Q: A phenylalanine on one of the target's helices lies in the middle of the site, with a glutamate next door. What protein is this, and what faces it?

A: The target is a HigA family addiction module antidote protein from Alphaproteobacteria, possibly just one domain of it, and the binder is a nanobody. All structures and changes in binding described here come from computation, not from experiment.

Q: These are the sequences, with the nanobody numbered sequentially along its chain and not by an antibody scheme.

Target: MGQTETYKVEDINDLDLSDIVDGGTLDPVHPGEILKEEFLDPMEITPYRLAKAIHVPPNRINMIINGKRNITMDTAVRLAKFFGTSSDLWIGLQNHYDEDMLDINLDEIVSYEEIQHKNGQH

Starting nanobody: QVQLVETGGGLVQAGGSLRLSCATSGFNLDDYVLGWYRQAPGKERELVASIAGAVATKYADSVKGRFTISRDNAKNTISLEMNSLKPDDTAVYYCNIKDLIRYGVQNWGQGTQVTVSS

Modelled complex:
């Protein structure tokens, strides 16, 4: 962002307010983006420093923030301890992203309830 | 059902202190971005302070060193300790909770007036 910051407060609704309108199509948000923007950037912690602090391989956090690696339960627990969150937050972020990335035609799956309704017509 | 209720506003002399409190319900506060915003008449609403998890705090430059955000998950409260208040701090202060998983979903309180007289 090389622009002058002259937005109204309502317009800047903070940095994530482009998402206030949930009715529109949103690009999936990788959990690494949340880690970077809401945790690392405010705390001025580099990915390398975080990796050292939570005892994971040096490049793991950088891969996560760049969307090249998922957050596993092991990493989620370490992040939760370090930042004072639950591990459910990090797993929830990953699960939400994974769900958003799915391309499944659910219309081809007949629910068990629908199957039972049809079978009752004898 | 999300409910945010601010208290602690009022009139204070310059150099004084106030503590704002935001009562919340139905949240595990450890897993949200919690914030205080303010809006003066004729001005845009601005971020004052935010906290994510236990440690990821962010402050507007104009309040650094004077204001402290905190939260207490056991009491379901978000607090803003305001010291060395200045007339420029006069505004309506709003509590905000931003959902990290449902990205972009926010909840706002109704606001509490803070007025700092010179």
């Amino acid at each position: 962002m090389g622009q002058t910051e002259t937005y109204k407060v309502e317009d800047i609704n903070d940095l994530d307010l482009s998402d206030i309108v949930d009715g529109g199509t949103l690009d999936p948000v990788h959990p690494g983006e949340i880690l970077k923007e809401e945790f690392l950037d405010p705390m001025e912690i580099t990915p390398y420093r975080l990796a050292k602090a939570i005892h994971v391989p040096p490049n793991r956090i950088n891969m996560i923030i760049n969307g090249k690696r998922n957050i596993t339960m092991d990493t989620a627990v370490r992040l939760a301890k370090f930042f004072g969150t639950s591990s459910d937050l990090w797993i929830g972020l990953q699960n939400h992203y994974d769900e958003d990335m799915l391309d499944i035609n659910l219309d081809e799956i007949v629910s068990y309830e629908e199957i039972q309704h049809k079978n009752g017509q004898h | 059902q999300v409910q945010l209720v601010e208290t602690g506003g009022g009139l204070v002399q310059a150099g004084g202190s106030l503590r704002l409190s935001c009562a919340t319900s139905g949240f595990n506060l450890d897993d949200y971005v919690l914030g205080w915003y303010r809006q003066a008449p004729g001005k845009e609403r601005e971020l004052v302070a935010s906290i994510a998890g236990a440690v990821a705090t962010k402050y507007a430059d104009s309040v650094k060193g004077r204001f402290t955000i905190s939260r207490d998950n056991a009491k379901n409260t978000i607090s803003l300790e305001m010291n060395s208040l200045k007339p420029d701090d006069t505004a309506v202060y709003y509590c905000n909770i931003k959902d990290l998983i449902r990205y972009g979903v926010q909840n706002w309180g109704q606001g509490t007036q803070v007025t700092v007289s010179s």

How do they meet?

A: The phenylalanine is the target's F39. From CDR2, the binder's A52, V55 and A56 cover a patch formed by F39, M43 and F83. From CDR3, L100, I101 and Y103 lie along a stretch that includes the target's I34, L89 and L93. In CDR1, D31 hydrogen-bonds to the target's S86, and V33 rests against its E38. Each step edits the binder and is compared with the template, the best design so far.

Q: What comes of A52I in CDR2 with I101K in CDR3?

A: The pair is predicted to be strongly deleterious. No reliable pose emerges, so there are no new contacts to read. In the template, A52 sits against the target's F39, and I101 against L89, G92, L93 and H96. Isoleucine may crowd the first spot and lysine may bring charge into the greasy second, but the two effects cannot be separated.

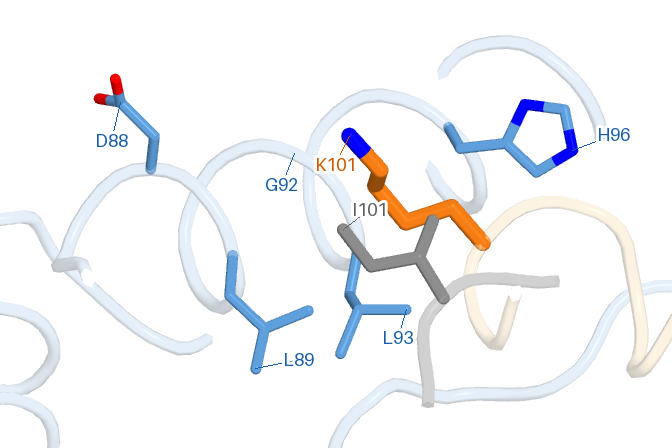
I101K near the target's L89, G92, L93 and H96, with the old side chain gray, the new one orange and target residues blue. Dashes in these pictures mark polar contacts in a single prediction; the text follows the consensus of the predictions, so the two can differ.

Q: And A54G, in CDR2?

A: That is predicted to be deleterious. The backbone of A54 hydrogen-bonds to the backbone of the target's F83, whereas G54 keeps no lasting contact and the pose moves. Glycine has the same backbone groups, so its extra flexibility probably makes the bonding shape harder to hold.

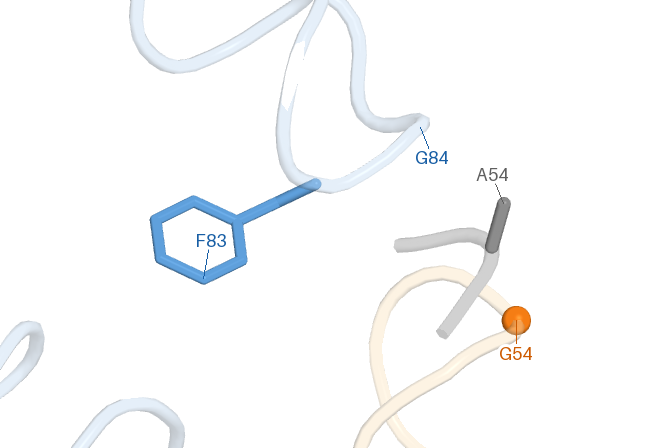
A54G beside the target's F83 and G84.

Q: How about A56G in CDR2 with Y103F in CDR3?

A: The prediction is strongly deleterious. A56 packs against the target's F39 and M43, while glycine only grazes M43. F103 keeps the tyrosine's contact with I34 and adds V29. The missing methyl group at 56 looks the likelier cause, though neither edit is made alone.

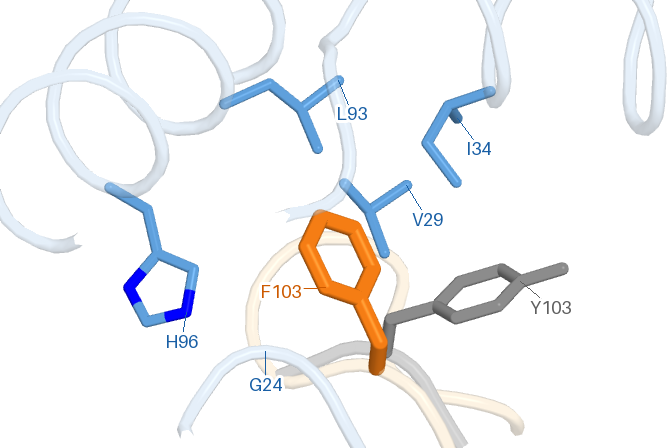
Y103F near the target's V29, I34 and L93, with the old binder laid onto the new pose.

Q: What about I101T and Y103I, both in CDR3?

A: Together they are predicted to be deleterious. Of the target surface that I101 covers, from L89 to H96, the smaller and more polar threonine retains only L93. Position 103 trades I34 for V29, and the binder shifts. Thinner hydrophobic coverage is a plausible explanation.

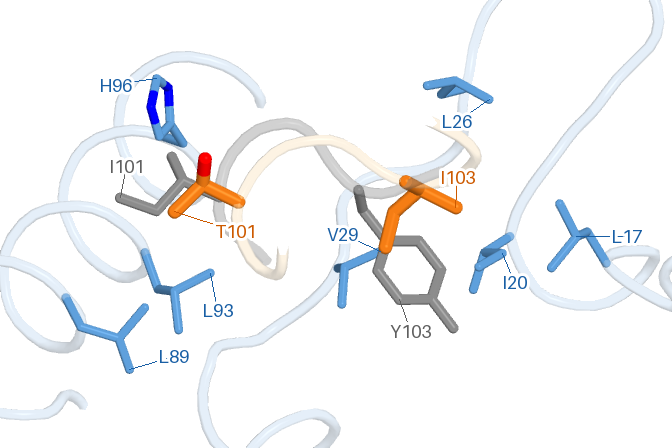
I101T and Y103I near the target's V29, L89, L93 and H96.

Q: What do D30H and D31N do in CDR1?

A: They are predicted to be deleterious. Position 30 only brushes the target's G84 to S86 loop, as either aspartate or histidine. N31 still rests on L89 but lacks the hydrogen bonds D31 makes to S86. The pose changes, and the binder's L100 comes away from the target's I34.

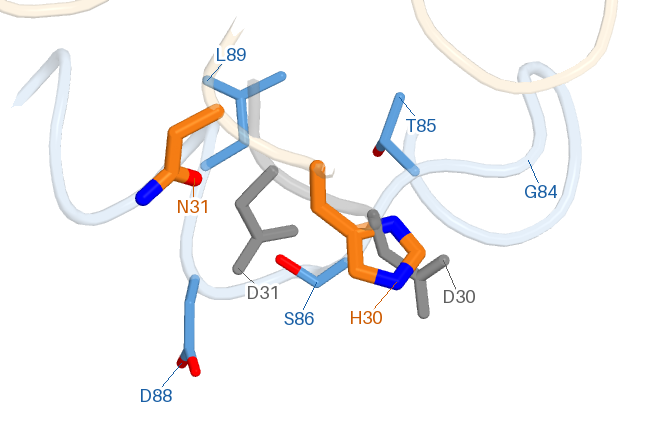
D30H and D31N by the target's G84, T85, S86 and L89.

Q: And D31N alone?

A: This edit is predicted to be beneficial, and it enters the template. N31 again gives up the bonds to the target's S86 and now hardly meets L89, which the binder's I101 also leaves. In the shifted pose, however, D30 hydrogen-bonds to the backbone of S86. The neighboring aspartate seems to take over the anchoring role, which would explain why replacing it with histidine costs so much in the previous step.

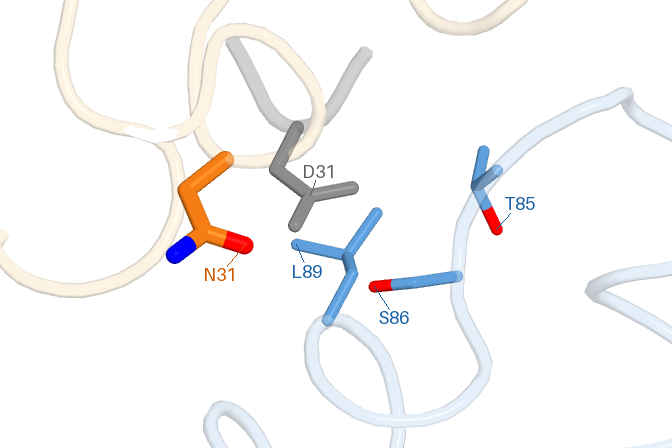
D31N near the target's T85, S86 and L89.

Q: How do L100F and N107Q fare in CDR3?

A: A strongly deleterious effect is predicted. F100 keeps the leucine's contacts with the target's E38, F39 and L89 and adds I34, while position 107 has no stable contact either way. The contacts alone do not explain the loss. The pose moves, perhaps because the rigid ring fits poorly.

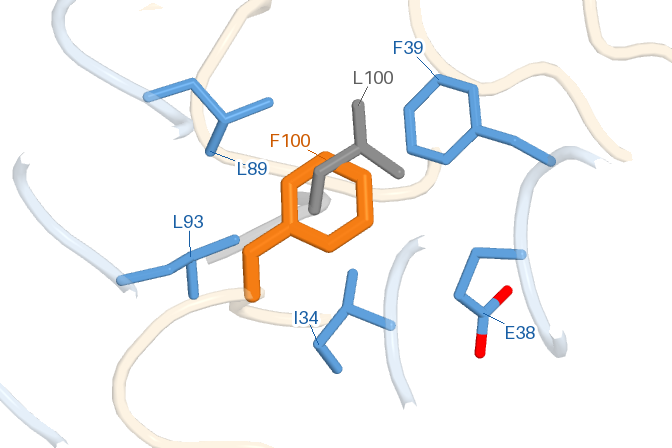
L100F among the target's I34, E38, F39, L89 and L93.

Q: What happens with A52V and T57S in CDR2?

A: This pair is predicted to be strongly deleterious. V52 still meets the target's F39, and position 57 skims P42 before and after. But the binder moves, and its A56 loses F39. A branched side chain at 52 may wedge the loop away, which would also fit the earlier isoleucine, although both come with a second edit.

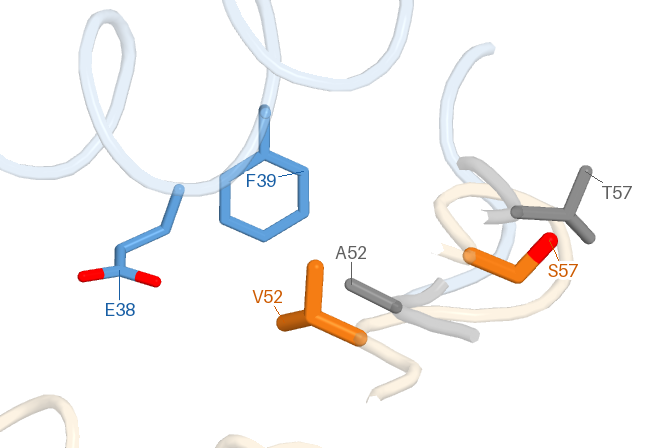
A52V and T57S near the target's E38 and F39.

Q: What about L100V with R102K in CDR3?

A: Strongly deleterious is the prediction. The shorter valine leaves the target's E38, F39 and L89 for I34 and L93, and K102 loses the arginine's faint touch on H96. As the binder resettles, N31 bonds to S86 and I101 gains contacts with L89 and H96, but D30 loses its S86 bond and Y103 leaves I34. The new contacts apparently do not repay what is lost.

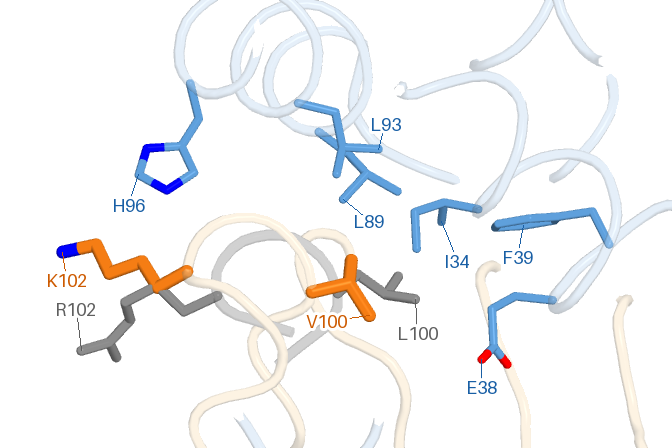
L100V and R102K near the target's E38, F39, L89, L93 and H96.

Q: And N31Y in CDR1 with N107Y in CDR3?

A: These are predicted to be neutral, so the template stays. Y31 lies against the target's D88 and L89, where asparagine scarcely reaches L89, and Y107 finds the target's V9. Meanwhile the pose shifts and the binder's D30 comes off T85. The gains and the loss may simply cancel.

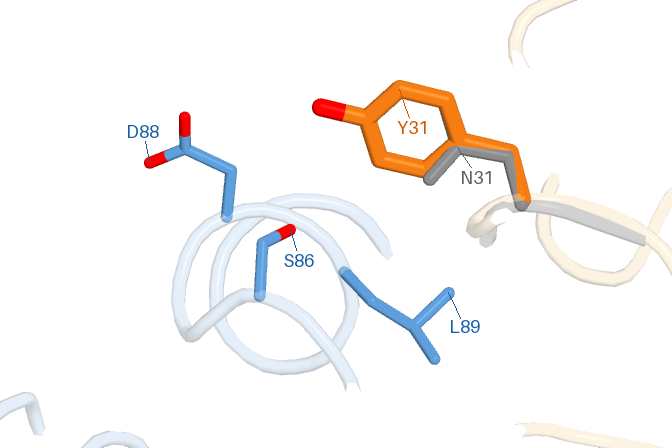
N31Y near the target's S86, D88 and L89, with the old binder laid onto the new pose.

Q: What follows from V33R in CDR1 with R102H in CDR3?

A: The combination is predicted to be beneficial, and both edits join the template. Valine merely rests against the target's E38, whereas arginine forms a salt bridge with it and hydrogen-bonds to its backbone. Position 102 stays in slight contact with H96, and the binder's I101 regains L89 as the pose adjusts. Charge pairing is the natural explanation, though V33R is not isolated.

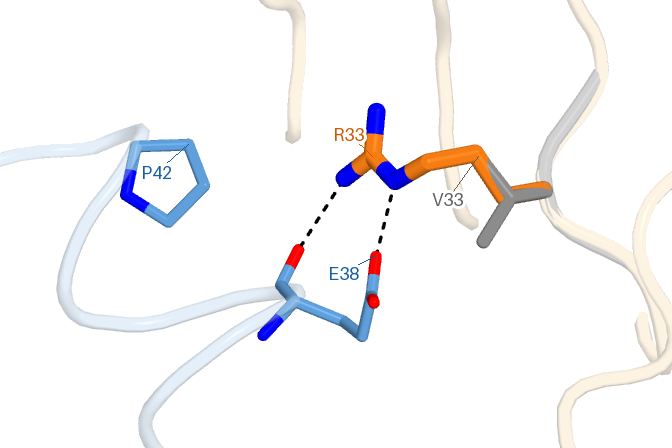
V33R by the target's E38 and P42, with the old binder laid onto the new pose.

Q: How about G53I in CDR2 with G104E in CDR3?

A: They are predicted to be strongly deleterious, and no dependable pose results. In the template, G53 lies lightly against the target's F39, F83, G84 and T85, so there may be little room for a side chain. G104 has no regular target contact, but replacing it could alter the shape of CDR3.

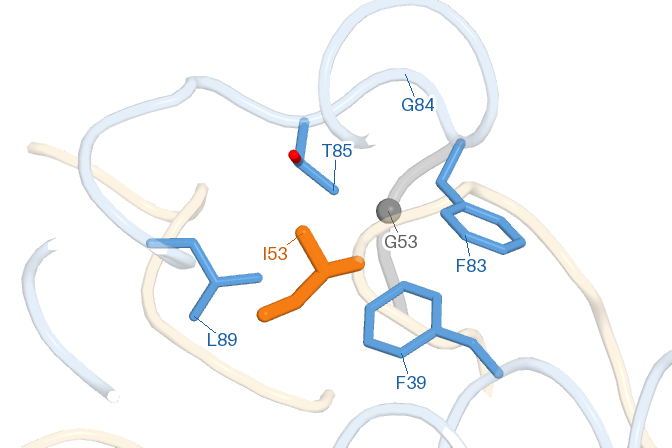
G53I near the target's F39, F83, G84 and T85, with the variant laid onto the earlier design's pose.

Q: And G53Y in CDR2 with L100A in CDR3?

A: Here too the predicted effect is strongly deleterious, with no trustworthy pose. Tyrosine puts a large ring in the glycine's close quarters, while alanine removes most of the side chain that spans the target's I34, E38, F39 and L89. Either could be enough.

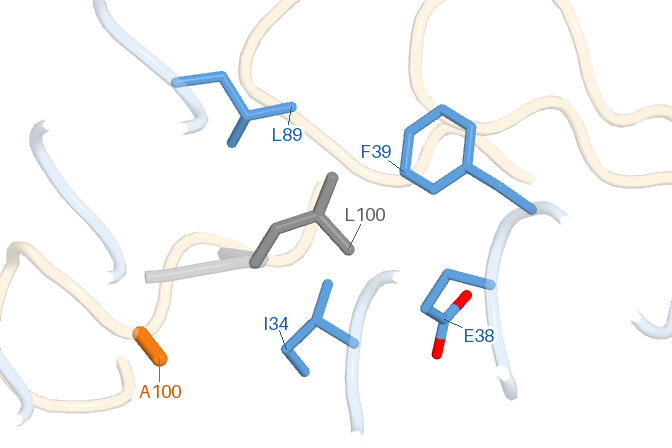
L100A near the target's I34, E38, F39 and L89, with the variant laid onto the earlier design's pose.

Q: What does V55I do in CDR2?

A: It is predicted to be neutral and is not kept. Despite a shift in pose, isoleucine meets the target's M43 and F83 just as valine does. This spot seems to accept an extra carbon without rewarding it.

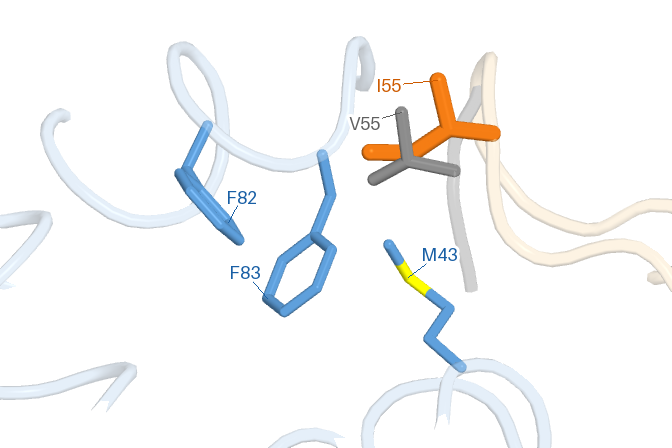
V55I beside the target's M43, F82 and F83.

Q: And H102L in CDR3?

A: The prediction is neutral, and histidine stays. Leucine makes fuller contact with the target's H96, and in the altered pose the binder's Y103 hydrogen-bonds to E38. Why these additions bring no gain is unclear from the contacts.

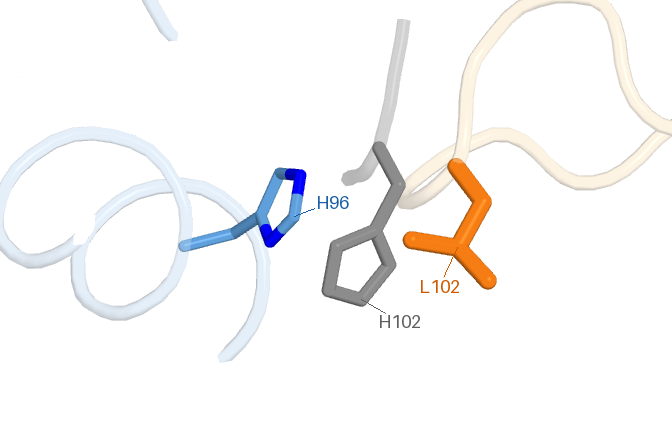
H102L next to the target's H96.

Q: What about A54V with A56D in CDR2?

A: These edits are predicted to be strongly deleterious. V54 keeps the backbone bond to the target's F83 and still rests on G84, but loses the backbone bond that A54 makes to G84 in this template. D56 contacts F39 and M43 as alanine does, and the binder's D30 settles against S86 as the pose moves. A carboxylate on that nonpolar patch, near the acidic E38, is probably costly, though the valine may share the blame.

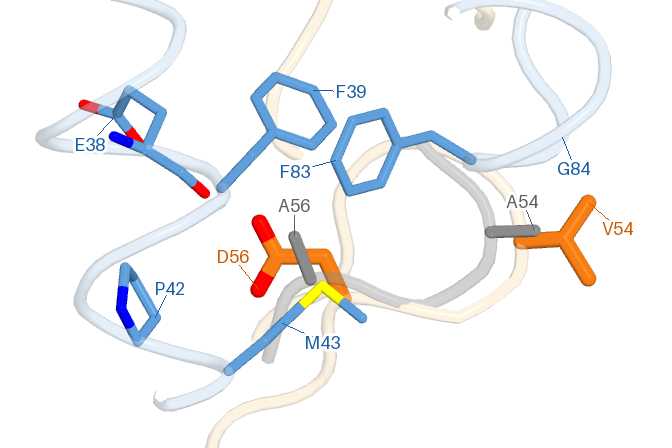
A54V and A56D near the target's E38, F39, M43, F83 and G84.

Q: Which design comes out best overall?

A: The one carrying D31N, V33R and R102H. It is predicted to bind far better than the start, and its interface is modelled with confidence.

Final nanobody: QVQLVETGGGLVQAGGSLRLSCATSGFNLDNYRLGWYRQAPGKERELVASIAGAVATKYADSVKGRFTISRDNAKNTISLEMNSLKPDDTAVYYCNIKDLIHYGVQNWGQGTQVTVSS

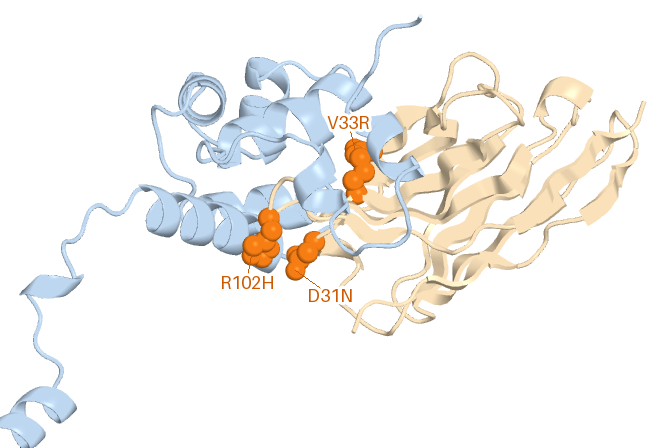
The whole final complex, with the target pale blue, the binder pale orange and side chains that differ from the start as orange spheres.

Q: So what does this target want from a binder?

A: The predictions favor a close-fitting hydrophobic center with polar anchors around it. Positive charge suits the target's E38, which forms salt bridges with the binder's R33 and K58. The target's G84 to S86 loop offers backbone hydrogen bonds, taken up by the binder's D30, A54 and framework R71. With D30 in place, asparagine is preferred to aspartate at 31.

Around the target's F39, M43 and F83, the predictions favor a compact CDR2, with alanine at 52, 54 and 56, glycine at 53, and valine or isoleucine at 55. In CDR3, they favor leucine at 100 against I34, E38, F39 and L89, and isoleucine at 101 against L89, G92, L93 and H96. Y103 rests on V29, and position 102 takes histidine or leucine.

They disfavor glycine at 54 and, on the less certain evidence of paired edits, bulk at 52 or 53, glycine or aspartate at 56, histidine at 30, resizing L100, and polar residues at 101. Extra contacts alone do not guarantee better predicted binding.